Stepwise replacements in a nanobody against a bacterial methyltransferase

An arginine stands out at this site, a positive charge on a loop beside largely hydrophobic strands. It belongs to the target, 2-heptaprenyl-1,4-naphthoquinone methyltransferase from Eubacteriales, shown here as what may be a single domain.

Target: MIFNIVNHLVKGSTDNIPLSDDSIDIVLASLILHEVQPLSRTMRQINRVLKENGQLLCLEYEKSEGAMDGPPLHIRVPSSVMEQELEKAGLNVTQKVFFRDNLYVITAKK

Starting nanobody: QVQLQESGGGLVQAGGSLRLSCAASGSINEGNTMGWYRQAPGKQREFVAISLAKITIYAGSVKGRFTISRDNAKNTVYLQMNSLEPEDTAVYYCNVWKGSGPYWGQGTQVTVSA

A model of the two together, with the target as the first chain:
């Protein structure tokens, strides 16, 4: 599994990101978080590697019918669930934007 | 298959301004992250600015001085750099995230003299 972390490209498991605590300014999770289980473990790893005031930018397909692109509907994470998981992991959601009718971007800060 | 070409780098005195451009070949839209990174000699590559879906994010060291913008019709991202300092000296890389991979330009040198 390849996880894109700004400042580093990291190939490895999101359950144990091979980076130091508080070392990363930005994590970009583009079209990957629907593939991880459990999401909560990955979120704790993201929170761990982010610096204070570091940010996560998450792009995913909304769980809505009618989309021709993207992963199967049953593995998609609704934007509301993604927000809840981020906050449970101690990340503060700062923005949520919908675009192209079926995508969302959420930003969160440590 | 995205190819990126940076331009606009050069030598400038402290306090000056430069505008970097990066033209992308291929199909790029607002759902693709475009950004700028930089690497000074002996340092790791660091994030400068990212643009995705009208959201912009800046490194703390450049916030208020640098502005990222994009022209989706031209598949081009820009970095307006104002109030340049010698510490901004680096090779600046354009980046696009599409599909499974990031794509990088070859870099453009920015040198800020005291």
């Amino acid at each position: 599994m390849i996880f894109n972390i700004v400042n580093h490209l990291v190939k490895g498991s999101t359950d144990n990101i091979p980076l130091s605590d508080d070392s990363i300014d930005i994590v970009l999770a583009s079209l990957i978080l629907h593939e991880v289980q459990p999401l909560s473990r990955t979120m704790r790893q993201i929170n761990r590697v982010l610096k204070e005031n570091g940010q996560l930018l998450c792009l995913e397909y909304e769980k809505s019918e009618g989309a021709m692109d993207g992963p199967p509907l049953h593995i998609r994470v609704p934007s509301s669930v993604m927000e809840q998981e981020l906050e449970k992991a101690g990340l503060n959601v700062t923005q949520k934007v919908f675009f192209r009718d079926n995508l969302y971007v959420i930003t969160a800060k440590k | 298959q995205v190819q990126l070409q940076e331009s606009g780098g050069g030598l400038v005195q402290a306090g000056g301004s430069l505008r970097l451009s990066c033209a992308a070949s291929g199909s790029i839209n607002e759902g693709n992250t475009m950004g700028w990174y930089r690497q000074a000699p002996g340092k790791q590559r660091e994030f400068v600015a990212i643009s995705l879906a009208k959201i912009t994010i800046y490194a703390g060291s450049v916030k208020g001085r640098f502005t990222i913008s994009r022209d989706n019709a031209k598949n081009t991202v820009y970095l307006q750099m104002n109030s340049l300092e010698p510490e901004d000296t680096a090779v600046y890389y354009c980046n696009v995230w599409k599909g499974s991979g990031p794509y990088w330009g070859q870099g453009t040198q920015v040198t800020v003299s005291a």

All structures and binding effects here are computed, and none is measured. Numbering is sequential along each chain, with no antibody scheme. Each step alters the parent, the best design so far. Replaced residues are always the binder's, and the residues they touch are the target's.

The first step puts arginine in place of Glu30 and leucine in place of Gly31 in CDR1, and glutamate in place of Ile50 in CDR2. Glu30 rests on Phe99, Gly31 grazes Leu59 and Phe99, and Ile50 meets Ile26. Incorporating these is predicted to reduce affinity sharply. No reliable pose emerges. A positive charge near the target's Arg100 and an acid against its Ile26 are both plausible causes.

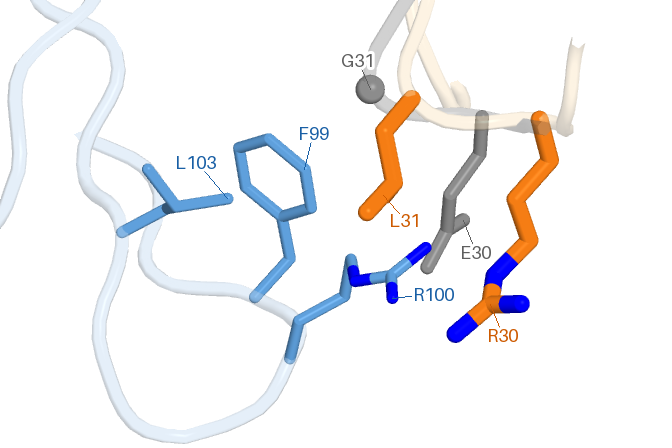
Arginine at 30 and leucine at 31, overlaid on the parent's pose near the target's Phe99 and Arg100, with old side chains gray, new ones orange and target residues blue. Each close-up shows one of several predicted models, with close polar atoms joined by dashes; some don't hold up in repeat predictions, and the text doesn't count them.

Next comes leucine in place of Gly31, which skims Leu59 and Phe99, with alanine in place of CDR3's Ser100, which has no lasting contact. For this pair, predicted binding is higher, and the variant becomes the parent. Leu31 lies against Leu59, Phe99, Arg100 and Leu103 while Ala100 stays free, so filling a hydrophobic gap is the likely gain.

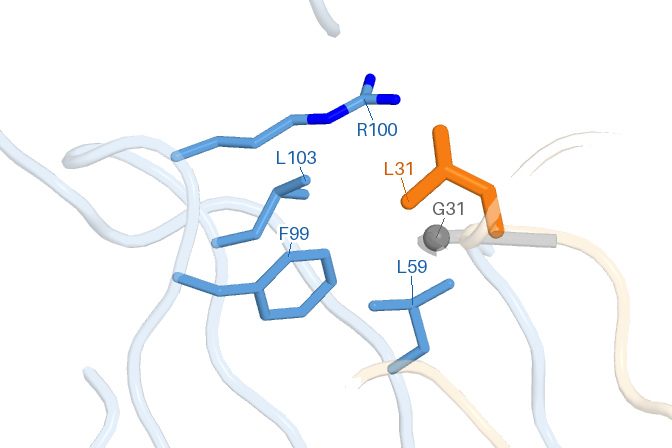
Leucine at 31 with the target's Leu59, Phe99, Arg100 and Leu103.

Lysine goes in place of Glu30, now salt-bridged to Arg100, and phenylalanine in place of Ile50, which touches Ile26. Following this step, the target is expected to be bound far worse than by the parent. The model finds no dependable pose. Lysine probably turns attraction into repulsion, though the ring may contribute.

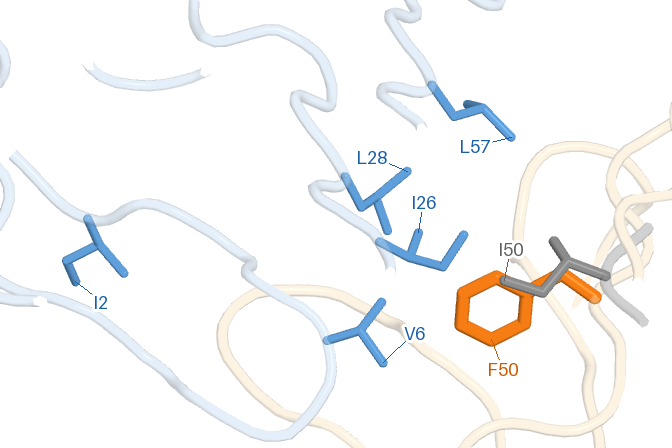
Phenylalanine at 50 with the target's Ile26, Leu28 and Leu57.

The fourth step has phenylalanine in place of CDR2's Ile55, seated among Gln95, Val97, Val105 and Thr107, and serine in place of CDR3's Gly101, which lacks a steady partner. With these, modelled binding comes out much weaker. The pose is uncertain. The ring may be too large for its seat, or the loop may need glycine's flexibility.

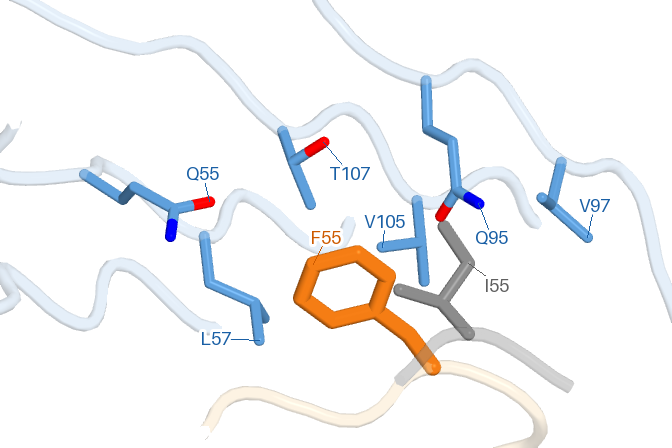
Phenylalanine at 55 with the target's Gln95, Val97, Val105 and Thr107.

Phenylalanine in place of Ile50, on Ile26, is now paired with serine in place of Ala53, on Phe99. Incorporating both is predicted to reduce affinity. Phe50 spreads over Ile26, Leu28 and Leu57, and Ser53 keeps Phe99, but the binder's Leu52 loses Leu59. The ring may gain its contacts at a neighbour's expense.

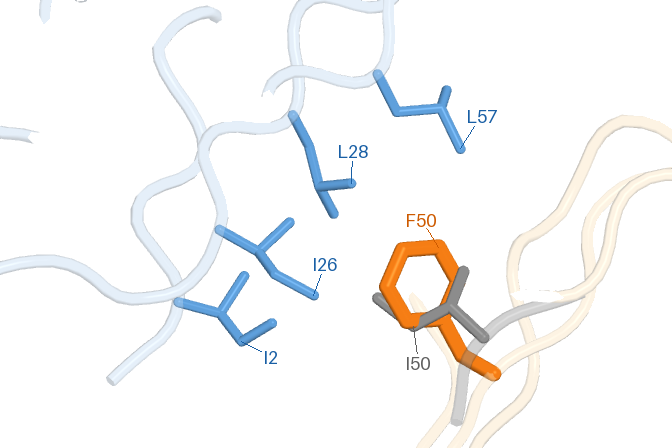
Phenylalanine at 50 with the target's Ile2, Ile26, Leu28 and Leu57.

In CDR2, glutamate goes in place of Lys54, which brushes Val97, and valine in place of Ile57, which lies on Leu57 and Thr107. For these replacements, computed binding is higher, and both are carried forward. Glu54 settles on Val97, and Val57 meets Gln55 and Thr107. The shorter side chain may fit the strands more closely, and an acid may suit the region around the target's Arg100.

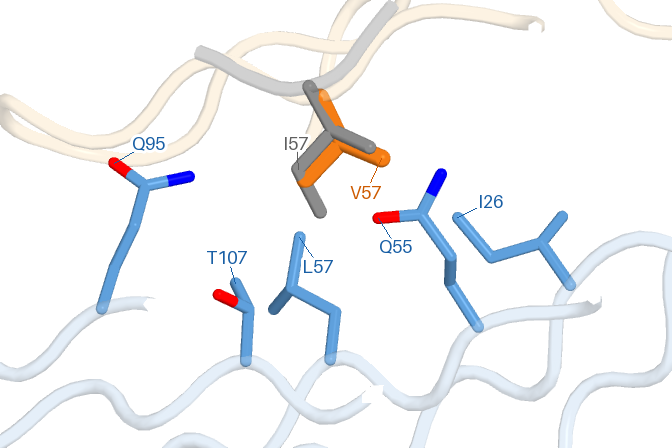
Valine at 57 with the target's Gln55, Leu57 and Thr107.

The seventh step places lysine in place of Leu31, phenylalanine in place of Leu52 and leucine in place of Tyr58. Leu31 touches Phe99, Leu52 touches Leu57 and Val105, and Tyr58 makes a backbone hydrogen bond to Gln55. Following these replacements, the target is predicted to be bound far worse. Lys31 leaves Phe99, Phe52 trades Val105 for Leu59, and the backbone bonds to Gln55 and Gln95 disappear. A new salt bridge from the binder's Glu54 to Arg100 apparently cannot compensate.

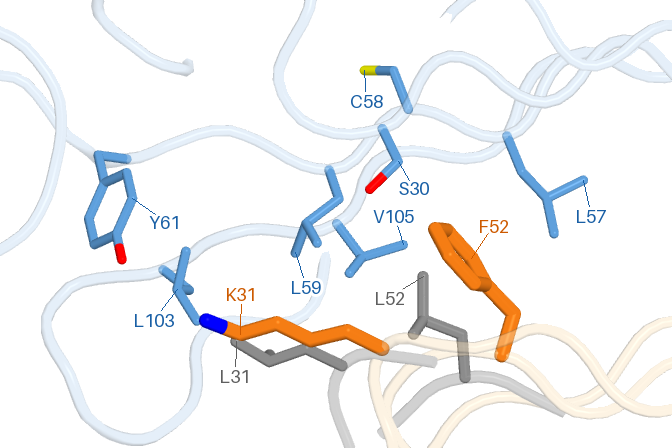
Phenylalanine at 52 and lysine at 31 with the target's Leu57, Leu59, Tyr61 and Val105.

Phenylalanine in place of Leu52, on Leu57 and Val105, comes next with isoleucine in place of Thr56, whose backbone bonds to Gln95, and aspartate in place of Gly99, which has no steady contact. With these, predicted binding comes out much weaker. Phe52 adds Leu28 and Leu59, but the pose shifts, Ile56 and Asp99 find no partner, and both backbone bonds go. The ring may be levering CDR2 off the strands.

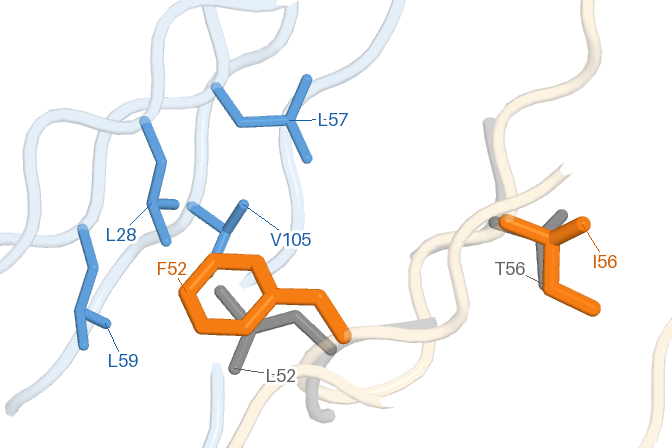
Phenylalanine at 52 and isoleucine at 56 with the target's Leu28, Leu57, Leu59 and Val105.

The ninth step sets arginine in place of Glu30, isoleucine in place of Leu31 and proline in place of Val57. The old residues touch Arg100, Phe99, and Gln55 with Thr107, respectively. Incorporating the three is expected to reduce affinity. In a shifted pose, Arg30 pairs with Asp69, Ile31 only grazes Arg100, and Pro57 moves to Ile26 and Leu57. The backbone bonds are lost again, perhaps because proline distorts this stretch.

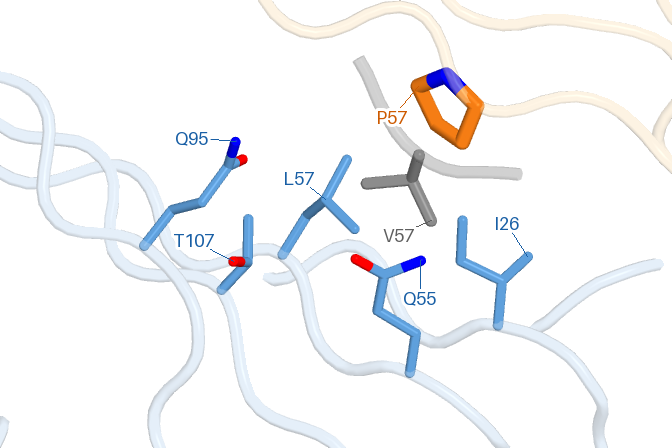
Proline at 57 with the target's Ile26, Gln55, Leu57 and Thr107.

Phenylalanine goes in place of Glu30, the partner of Arg100, and glycine in place of Ala53, which touches Phe99. For this variant, modelled binding is lower. Phe30 covers Phe99, Arg100 and Leu103 but cannot form a salt bridge, and Gly53 loses contact. Either loss could outweigh the added packing.

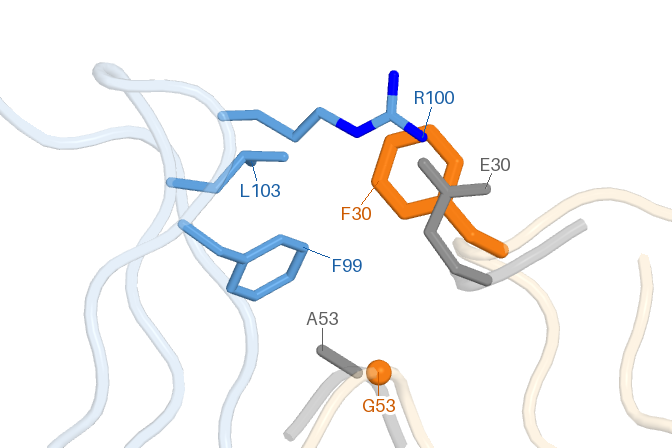
Phenylalanine at 30 and glycine at 53 with the target's Phe99, Arg100 and Leu103.

The next step puts isoleucine in place of CDR1's Thr33, in faint contact with Leu28, and histidine in place of Val57, against Gln55 and Thr107. Following it, the target is predicted to be bound much worse. No trustworthy pose forms. Both side chains grow, so crowding is a reasonable guess.

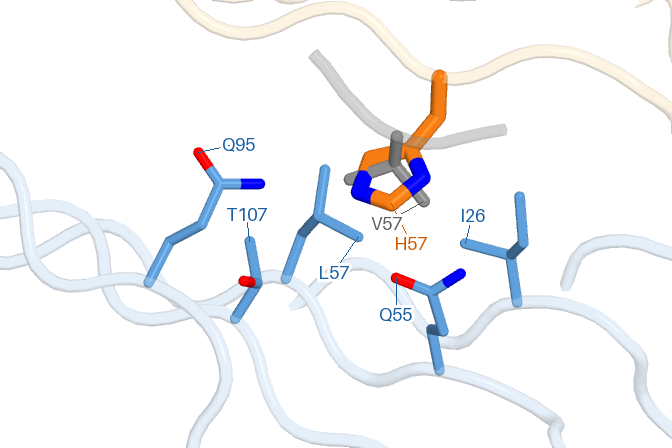
Histidine at 57 with the target's Gln55, Leu57 and Thr107.

Phenylalanine in place of Ile50, on Ile26, returns with methionine in place of Ala100, whose backbone bonds to Asn7. With these, computed binding comes out far weaker. Phe50 touches only Ile26, Met100 exchanges the Asn7 bond for contact with Ile2, and the binder's Glu54 leaves Val97. The contacts hardly explain so large a drop, but Phe50 has now accompanied losses with several different partners.

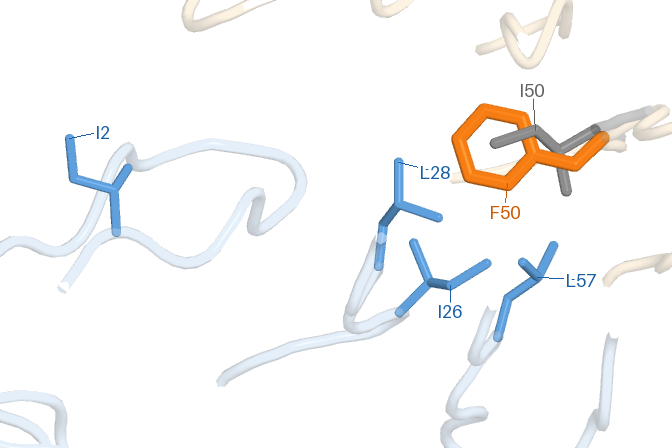
Phenylalanine at 50 with the target's Ile2, Ile26 and Leu28.

Asparagine goes in place of Leu52, histidine in place of Thr56 and valine in place of Ala100. Leu52 lies on Leu57 and Val105, while the other two bond through their backbones to Gln95 and Asn7. Incorporating these is predicted to reduce affinity greatly. No pose is convincing. Burying a polar amide against hydrophobic strands is one likely cost.

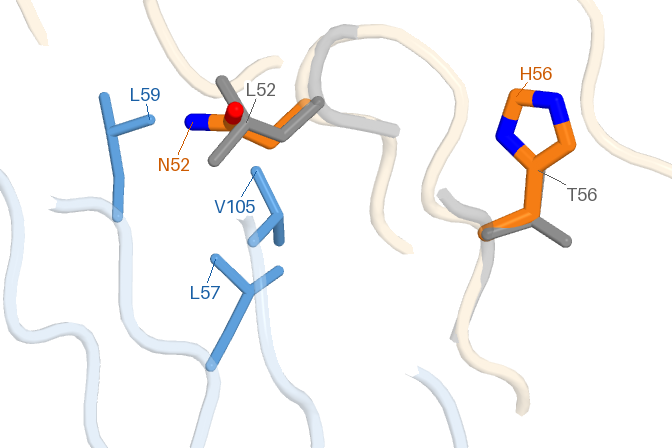
Asparagine at 52 and histidine at 56, overlaid on the parent's pose near the target's Leu57, Leu59 and Val105.

The fourteenth step has valine in place of Ile55, on Gln95, Val97 and Val105, and valine in place of CDR3's Trp97, on Ile2, Asn4 and Leu28. For the two valines, predicted binding is higher, giving a new parent. Val55 keeps the target's Val97 and Val105, and the binder's Val97 keeps Leu28. The binder's Tyr37 moves from Ile2 to Val6 and its Pro102 reaches Leu9, suggesting that less bulk lets the surfaces settle together.

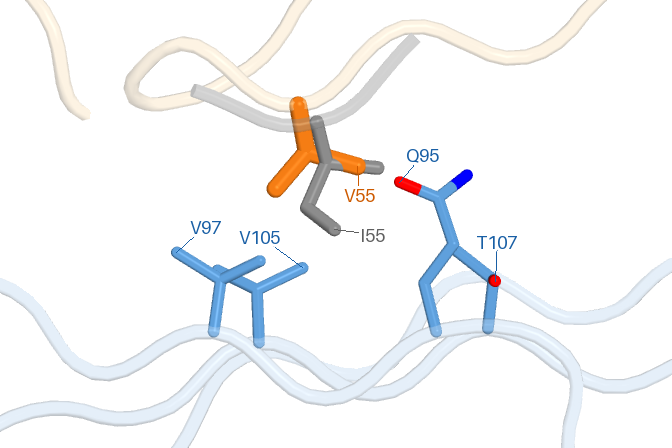
Valine at 55 with the target's Gln95, Val97, Val105 and Thr107.

Aspartate goes in place of Glu30, which touches Phe99 and pairs with Arg100, and leucine in place of Pro102, on Leu9. Following this step, the target is expected to be bound about as well as by the parent, which stays. Asp30 keeps the salt bridge, and Leu102 moves to His8. Charge seems to matter more than length at 30.

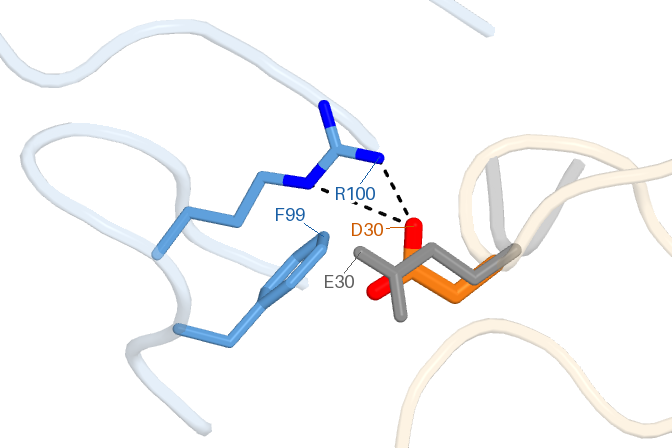
Aspartate at 30 with the target's Phe99 and Arg100.

Next is lysine in place of Leu52, on Leu57 and Leu59, with isoleucine in place of Thr56, backbone-bonded to Gln95. With these, modelled binding comes out far weaker. The nanobody adopts another pose, with Lys52 hydrogen-bonded to Ser30 and Ile56 skimming Phe99. The hydrophobic patch probably cannot accommodate the charge.

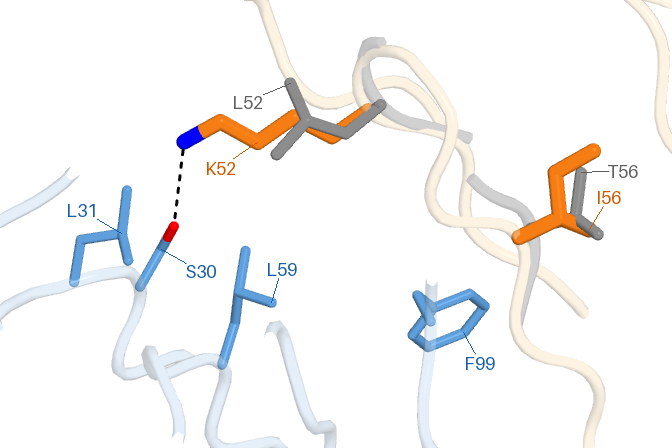
Lysine at 52 and isoleucine at 56 near the target's Ser30, Leu59 and Phe99, with the parent overlaid on the new pose.

Glutamine goes in place of Thr56, bonded to Gln95, and tryptophan in place of Ala100, which brushes Leu9. Incorporating them is predicted to leave affinity about unchanged, and neither is kept. Gln56 preserves the backbone bond and Trp100 reaches Ile2. Position 100 appears to have room to spare.

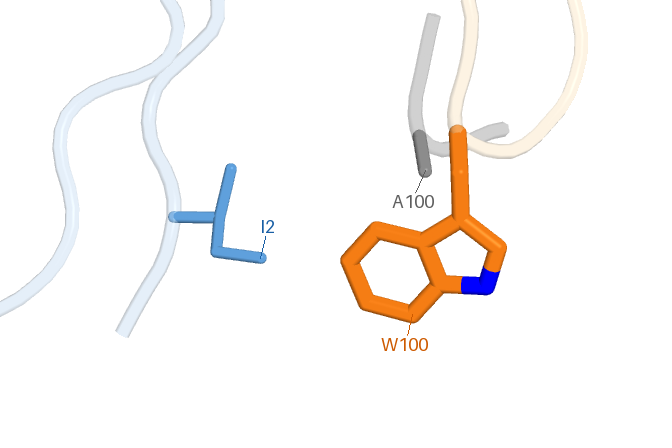
Tryptophan at 100 with the target's Ile2.

The eighteenth step sets alanine in place of Thr33, valine in place of Leu52 and asparagine in place of Thr56. The old residues touch Leu28, Leu57 with Leu59, and Gln95, respectively. For this set, computed binding is higher, and it becomes the parent. Ala33 only skims Leu28, Val52 keeps Leu57, Asn56 holds the backbone bond, and the binder's Glu54 gains Phe99. Smaller side chains may seat the loops better, though no single replacement can be credited.

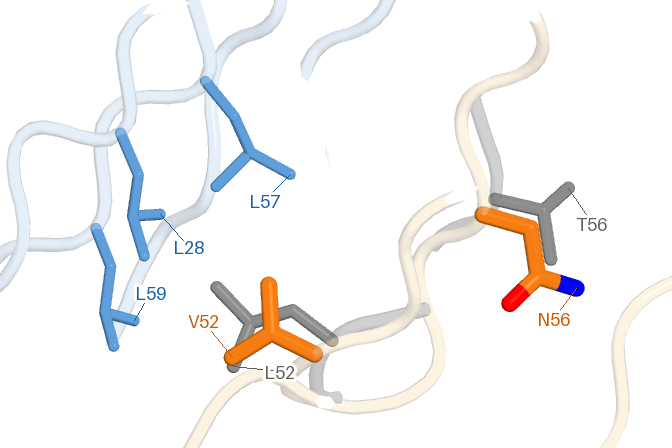
Valine at 52 and asparagine at 56 with the target's Leu28, Leu57 and Leu59.

Leucine goes in place of Ile50, now lightly touching Ile26, Leu28 and Leu57, and arginine in place of Ala100, near Leu9. Following these replacements, the target is predicted to be bound about as well as before, so the parent stands. Leu50 rests on Ile26 and the new arginine on Ile2. Leucine's similar size probably makes it an even trade.

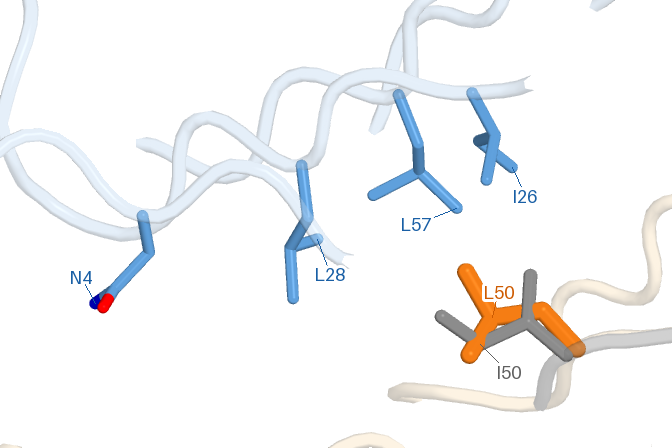
Leucine at 50 with the target's Ile26, Leu28 and Leu57.

The best design is the one from the eighteenth step, with a confidently modelled interface and far better predicted binding than the start.

Final nanobody: QVQLQESGGGLVQAGGSLRLSCAASGSINELNAMGWYRQAPGKQREFVAISVAEVNVYAGSVKGRFTISRDNAKNTVYLQMNSLEPEDTAVYYCNVVKGAGPYWGQGTQVTVSA

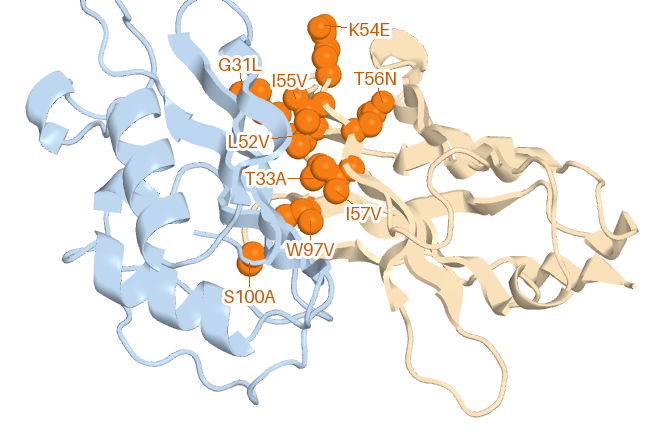
The final complex, target pale blue and binder pale orange, with side chains that differ from the start as orange spheres.

The predictions favor an acid at binder position 30, facing the target's Arg100, and leucine at 31, against Leu59, Phe99 and Leu103. In CDR2 they favor compact hydrophobic side chains: valine at 52 on Leu57, alanine at 53 on Phe99, valine at 55 on Val97 and Val105, and valine at 57 on Gln55 and Thr107. Glu54 also leans on Phe99, and the backbones of 56 and 58 bond to Gln95 and Gln55. Framework Phe47 holds Asp25 and Ile26, while in CDR3 valine at 97 meets Asn4 and Leu28, and Pro102 meets Leu9.

They disfavor positive charge at 30 or 31, polar or charged residues at 52, rings at 50, 52, 55 or 57, and changes that disturb the backbone bonds. Since replacements always come in groups, each preference is an inference, but overall the models favor a close fit of modest side chains over extra contacts from bulky ones.